# Binder variants against a Flavobacterium TlpA family protein disulfide reductase

Target: IEASKVGKSMMNFMLPNENGVIISTNQFRGSILLLDFWASWCEPCRKQIPEITKVFEKYKNKNFKILSISLDKDKNKWLSASAKEKIQWDNVLEVEEFSSCILKGYEVNTIPATFLIDLDGIIIAENPTIQELDNYLIENVK

Starting binder, the first reference: MELLRKFLEKAKDIDDEEFAEGLQKVIKEWKTSDEFKELRRELRREKRERGEGPAKKRLFRMLDELLPDFSELFRNTVRQVVYYYMLAD

Co-folded model of the target and the binder:
Amino acid sequence: IEASKVGKSMMNFMLPNENGVIISTNQFRGSILLLDFWASWCEPCRKQIPEITKVFEKYKNKNFKILSISLDKDKNKWLSASAKEKIQWDNVLEVEEFSSCILKGYEVNTIPATFLIDLDGIIIAENPTIQELDNYLIENVK
Amino acid sequence: MELLRKFLEKAKDIDDEEFAEGLQKVIKEWKTSDEFKELRRELRREKRERGEGPAKKRLFRMLDELLPDFSELFRNTVRQVVYYYMLAD
Repeated sequence: IEASKVGKSMMNFMLPNENGVIISTNQFRGSILLLDFWASWCEPCRKQIPEITKVFEKYKNKNFKILSISLDKDKNKWLSASAKEKIQWDNVLEVEEFSSCILKGYEVNTIPATFLIDLDGIIIAENPTIQELDNYLIENVK
Repeated sequence: MELLRKFLEKAKDIDDEEFAEGLQKVIKEWKTSDEFKELRRELRREKRERGEGPAKKRLFRMLDELLPDFSELFRNTVRQVVYYYMLAD
């Protein structure tokens, strides 16, 4: 009896990236957005990153953006893992992990967790497969 | 802390881009104060010894007291950004 968040508007938030620059989800308006909740200590998240990277490279010159939200408490572990995985997209830090109002608002209780968000800010898929993501992007990117 | 309070009083009337730029600017100015430096020393010591603890909680409480009329999301943003800058190299 779990309600899906599909069909609901994304919750807007702001967090700092690796340089302390504040990234707001509002800045992705006009692009299809993939939200990726991960952490350096999450092996399944890290195994997913190469697959996400393939999609990123295929659509990086289109109106598709990725925002990764790290649940690391330790900035250095976050930065080290980010570099090792060669994350090339926007990546921000949430040090309150699952206690965060952001994670609670998205009802994220485990990671990896990803959300595909359309041009209007509507969540259209939770944890899509790479194939589902690619199929959507082929038909909807510009 | 007074510079941050004054900025936050105006934050209700500005958009996200303006807020982000202003917050970063005021924190950079606040970094030169004895108050900021003392908090930073306490937080960095705590990080080295145990990762996190009472100093982080005290800081977040102090920041929340500046934000009584703000949403949980805005309070979270201020906490995360200030904490980031206090632990920045």

All structures and effects of sequence changes here are inferred by computation, not measured.

## A to F at position 20, L to A at position 73

Binder A20 rests on target I22, and binder L73 on target M11 and C101. Do these changes make the binder less effective?

Prediction: Yes, far less, so both are discarded. No reliable binding arrangement emerges. F could crowd I22, or A could leave a hydrophobic gap.

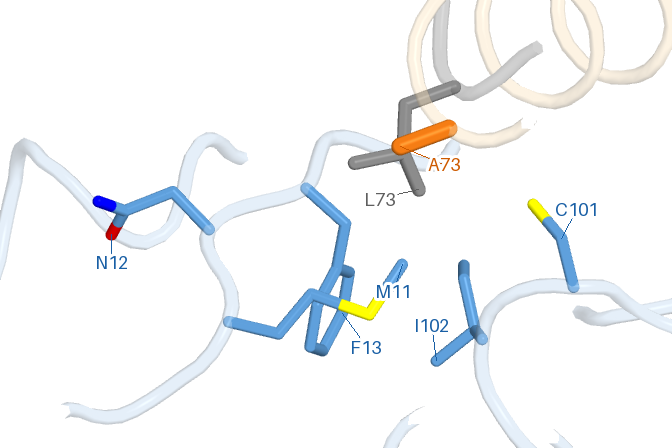
L to A at position 73 near target M11 and C101, with the old side chain gray, the new orange and target residues blue. These views use one predicted model apiece and draw its polar contacts as dashes; the text goes by what most predictions agree on, which may be fewer bonds.

## E to L at position 72

Binder E72 lies against target C101. Does L weaken or strengthen the grip?

Prediction: It weakens it, and E stays. L still touches C101, while binder V81 loses target P16. This exposed-looking site may prefer a polar group, but the contacts give no clear cause.

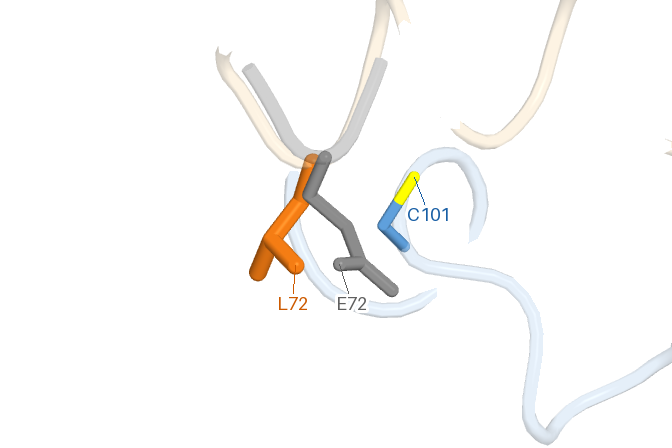
E to L at position 72 beside target C101.

## D to I at position 16, E to D at position 72

Binder D16 touches target M14 and hydrogen-bonds to S24 and N26; binder E72 meets target C101. Is this variant less sticky?

Prediction: Yes, much less, and it is dropped. Its placement is uncertain. I cannot make those hydrogen bonds and D has a shorter reach than E, but their effects cannot be separated.

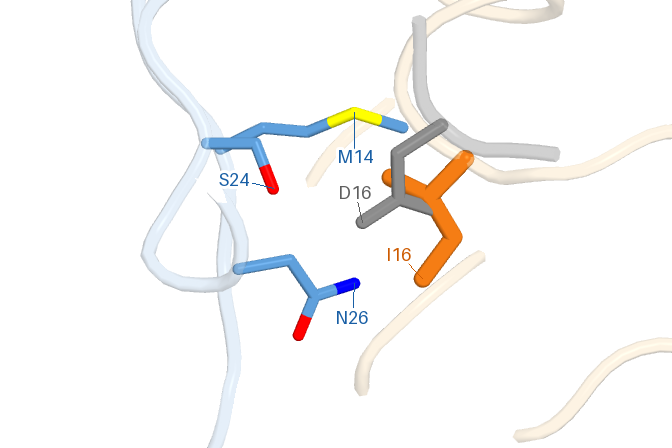
D to I at position 16 near target M14, S24 and N26.

## D to S at position 16, L to I at position 73

Binder D16 contacts target M14, S24 and N26, while binder L73 covers target M11 and C101. True or false: this variant binds more weakly.

Prediction: True, far more weakly, so the reference stands. No dependable complex appears. S is small, and I branches near the backbone, which suits helices less than L; either could matter.

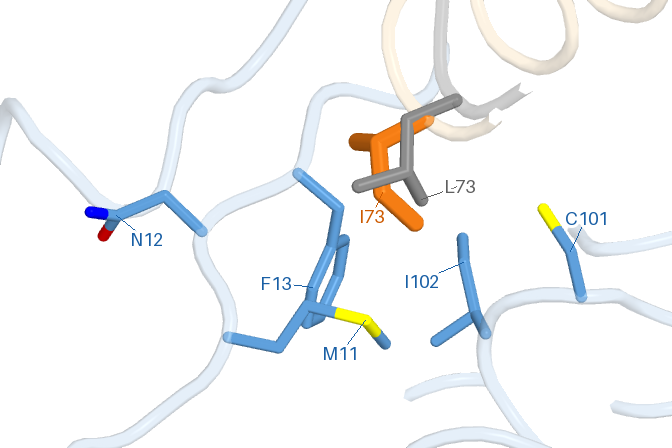
L to I at position 73 near target M11 and C101.

## K to R at position 47, N to H at position 76

Binder K47 grazes target D74 and N76. The binder's own N76 hydrogen-bonds to target E94 and touches C101. How does affinity change?

Prediction: It rises greatly, making this the reference. Binder R47 forms a salt bridge with target D74. Binder H76 hydrogen-bonds to target E94, E96 and S100 and fits against C101 and I102, and binder R79 and Q80 also engage E96. A compact polar ring plausibly suits this partly acidic, partly hydrophobic site, though this variant alone cannot assign credit.

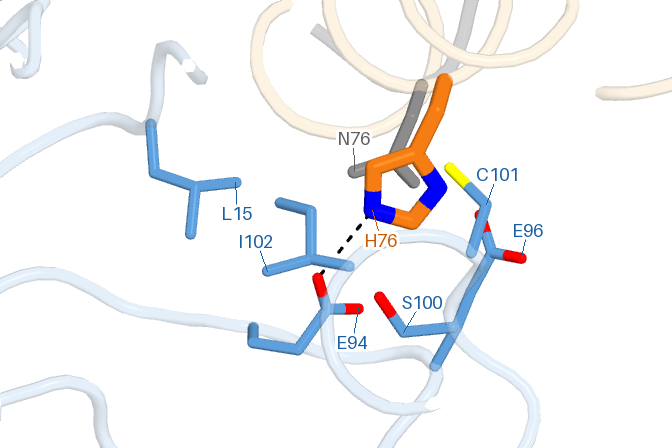
N to H at position 76 among target E94, E96, S100, C101 and I102.

## Q to R at position 24, L to V at position 87

Binder Q24 lies on target I22 and hydrogen-bonds to its backbone; binder L87 brushes target K75. Is the variant less effective?

Prediction: No, about equally effective, and neither change is kept. R24 only skims target G20 and V21, and V87 has no lasting contact. The old contacts may be dispensable, or offset by new hydrogen bonds from binder K56 and Y84.

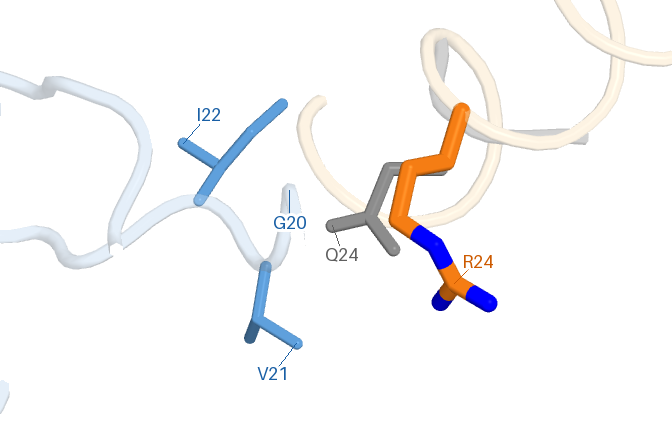
Q to R at position 24 near target G20, V21 and I22.

## H to L at position 76

Binder H76 bonds to target E94, E96 and S100 and touches C101 and I102. Does L loosen or tighten the hold?

Prediction: It loosens it greatly, so H remains. L keeps only the C101 and I102 contacts, suggesting that hydrophobic packing cannot replace the hydrogen bonds.

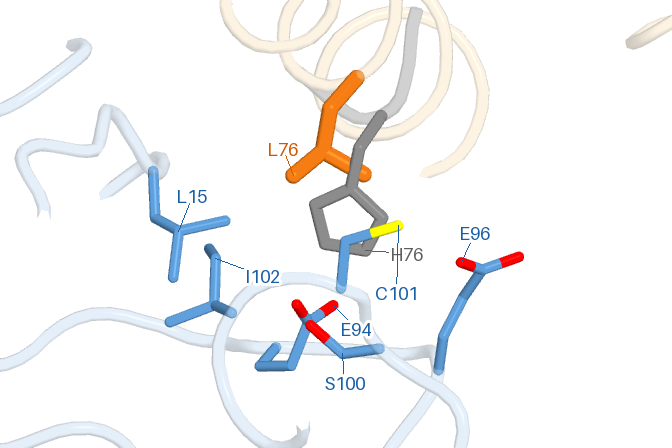
H to L at position 76 among target E94, E96, S100, C101 and I102.

## E to A at position 38, Y to F at position 84

Binder E38 has no persistent target contact. Binder Y84 sits against target P16, N19, G20 and K75, hydrogen-bonding to the E18 and G20 backbone. Does the binder become less sticky?

Prediction: No, stickier, and both changes enter the reference. F84 gives up the hydrogen bonds but adds packing on target N17, E18 and L93. A38 stays clear of the target. Ring packing may outweigh the hydroxyl, or A may stabilize its helix.

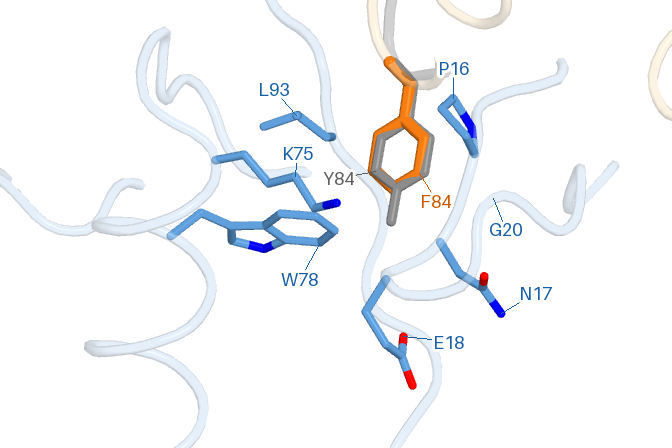
Y to F at position 84 near target P16, E18, G20, K75 and L93.

## H to W at position 76

Binder H76 links target E94, E96 and S100 by hydrogen bonds. True or false: W weakens binding.

Prediction: True, severely, and H is retained. W packs broadly but hydrogen-bonds only to E94, and binder R79 loses its salt bridge to target E96. The larger ring probably disrupts the polar network.

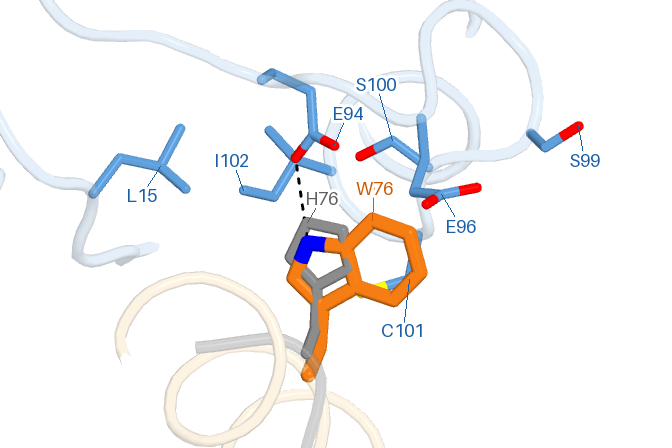
H to W at position 76 among target E94, E96, S100, C101 and I102.

## A to E at position 20, Q to R at position 80

Binder A20 touches target I22. Binder Q80 lies on target L15 and hydrogen-bonds to E94, E96 and the V95 backbone. What happens to affinity?

Prediction: It falls sharply, and the variant is dropped. R80 keeps only L15, despite the acids nearby. E20 still meets I22, but binder L23 and Q24 lose interactions with it. Lost hydrogen bonds or a charge against I22 could each be responsible.

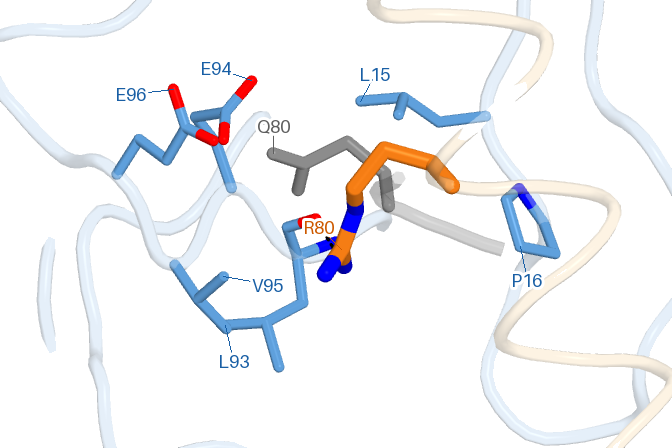
Q to R at position 80 near target L15, E94, V95 and E96.

## D to M at position 16

Binder D16 touches target M14 and hydrogen-bonds to N26. Does M make the binder less effective?

Prediction: No, it is about as effective, and D stays. M spreads over target N12, F13, M14 and N26, perhaps trading the hydrogen bond for packing of similar value.

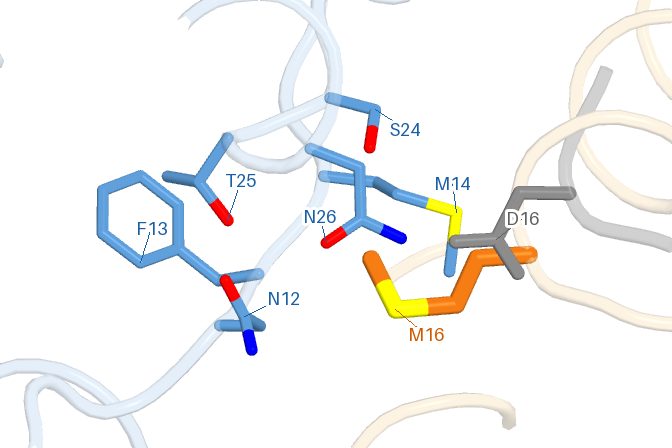
D to M at position 16 near target N12, F13, M14 and N26.

## R to K at position 79

Binder R79 forms a salt bridge with target E96. Does K weaken or strengthen the grip?

Prediction: Neither appreciably, so R remains. K79 makes no sustained contact, but binder K56 pairs with E96 instead, which may compensate.

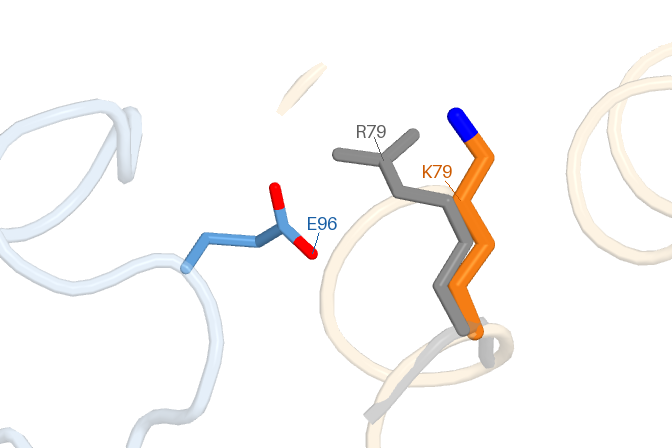
R to K at position 79 near target E96.

## R to A at position 47

Binder R47 forms a salt bridge with target D74. Is the binder less sticky with A?

Prediction: No, it is stickier, and this becomes the reference. A47 makes no steady contact, while binder Q24 gains a hydrogen bond to the target G20 backbone and binder F74 meets target M14. The binder may seat better without the long side chain. The earlier gain from R47 and H76 therefore probably owes most to H76.

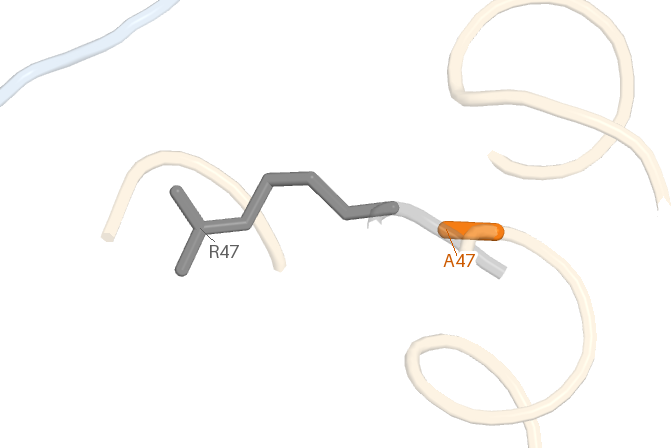
R to A at position 47, with the old binder laid onto the new pose and no target residue close enough to draw.

## Q to N at position 24, F to Y at position 84

Binder Q24 touches target V21 and I22 and bonds to the G20 and I22 backbone. Binder F84 packs on target P16, E18 to G20 and K75. True or false: the variant binds more weakly.

Prediction: False; binding barely shifts, and the reference stands. N24 loses the G20 bond, while Y84 regains backbone bonds to E18 and G20. These may cancel, so F is not established as superior to Y.

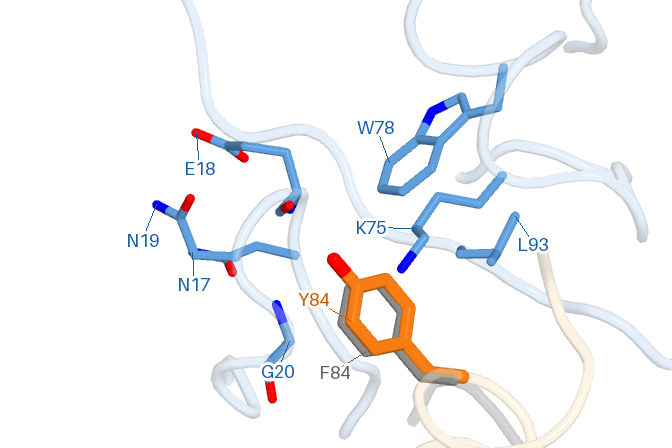
F to Y at position 84 near target E18, N19, G20 and K75.

## D to H at position 16, A to H at position 88

Binder D16 touches target M14, and binder A88 shares a backbone hydrogen bond with target K75. How does affinity respond?

Prediction: It drops, so neither change is kept. H16 adds contact with target N12, and H88 packs on K75 and bonds to the target K73 backbone. However, binder E52 loses its salt bridge to K73, possibly outweighing these gains.

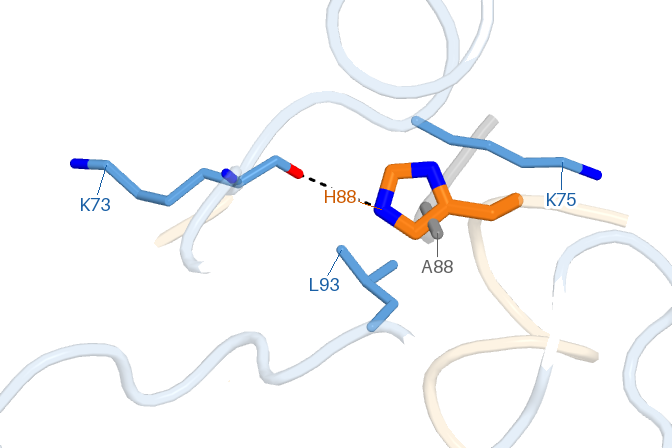
A to H at position 88 near target K73 and K75.

## E to A at position 72, F to H at position 84

Binder E72 touches target C101, and binder F84 covers target P16, E18 to G20 and K75. Is the variant less effective?

Prediction: Yes, and it is discarded. A72 scarcely reaches C101. H84 hydrogen-bonds to K75 and the G20 backbone but leaves P16, E18 and N19, and binder E52 loses its bridge to target K73. Reduced packing at either position could contribute.

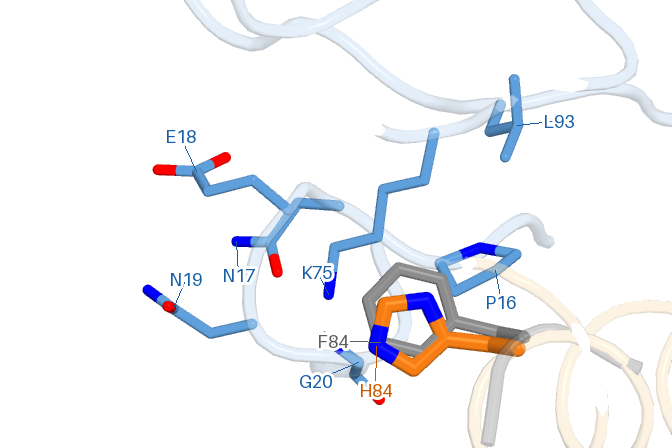
F to H at position 84 near target P16, E18, N19, G20 and K75.

## V to S at position 81, Y to F at position 83

Binder V81 sits on target P16 and I22, and binder Y83 on target V95. Does the hold loosen or tighten?

Prediction: It loosens, and the reference is unchanged. F83 keeps V95, but S81 hardly reaches its partners, and binder Q24 and E52 lose polar links. Small, polar S on a hydrophobic patch is the likelier cause, though it is not tested alone.

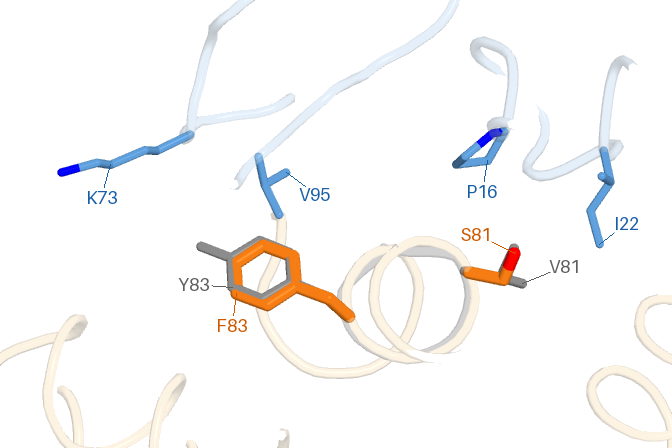
V to S at position 81 and Y to F at position 83 near target P16, I22 and V95.

## What this target wants

The best design carries E to A at position 38, K to A at position 47, N to H at position 76 and Y to F at position 84. It has a confidently modelled interface and is predicted to bind far better than the start.

Final binder: MELLRKFLEKAKDIDDEEFAEGLQKVIKEWKTSDEFKALRRELRREARERGEGPAKKRLFRMLDELLPDFSELFRHTVRQVVYFYMLAD

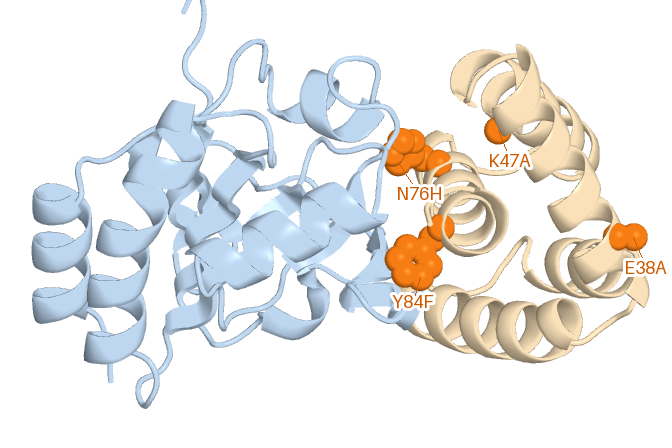
The final complex, with target pale blue, binder pale orange and changed side chains as orange spheres.

The predictions favor an interface carried mainly by the binder's last helix. The clearest preference is for compact, polar H76 against target E94, E96 and S100, with Q80 bonding alongside; L and W at position 76 should be avoided. Position 84 suits an F or Y ring across target P16 to G20 and K75. Position 72 does better with E than L, and position 47 with small A than R.

Paired changes suggest, less firmly, keeping binder A20 small and V81 hydrophobic against target I22, retaining binder L73, and avoiding R at position 80. Binder positions 16, 24 and 79 tolerate some substitutions. Overall, the predictions favor preserving the polar network around target E94 and E96 and the nearby packing over simply adding bulk or salt bridges.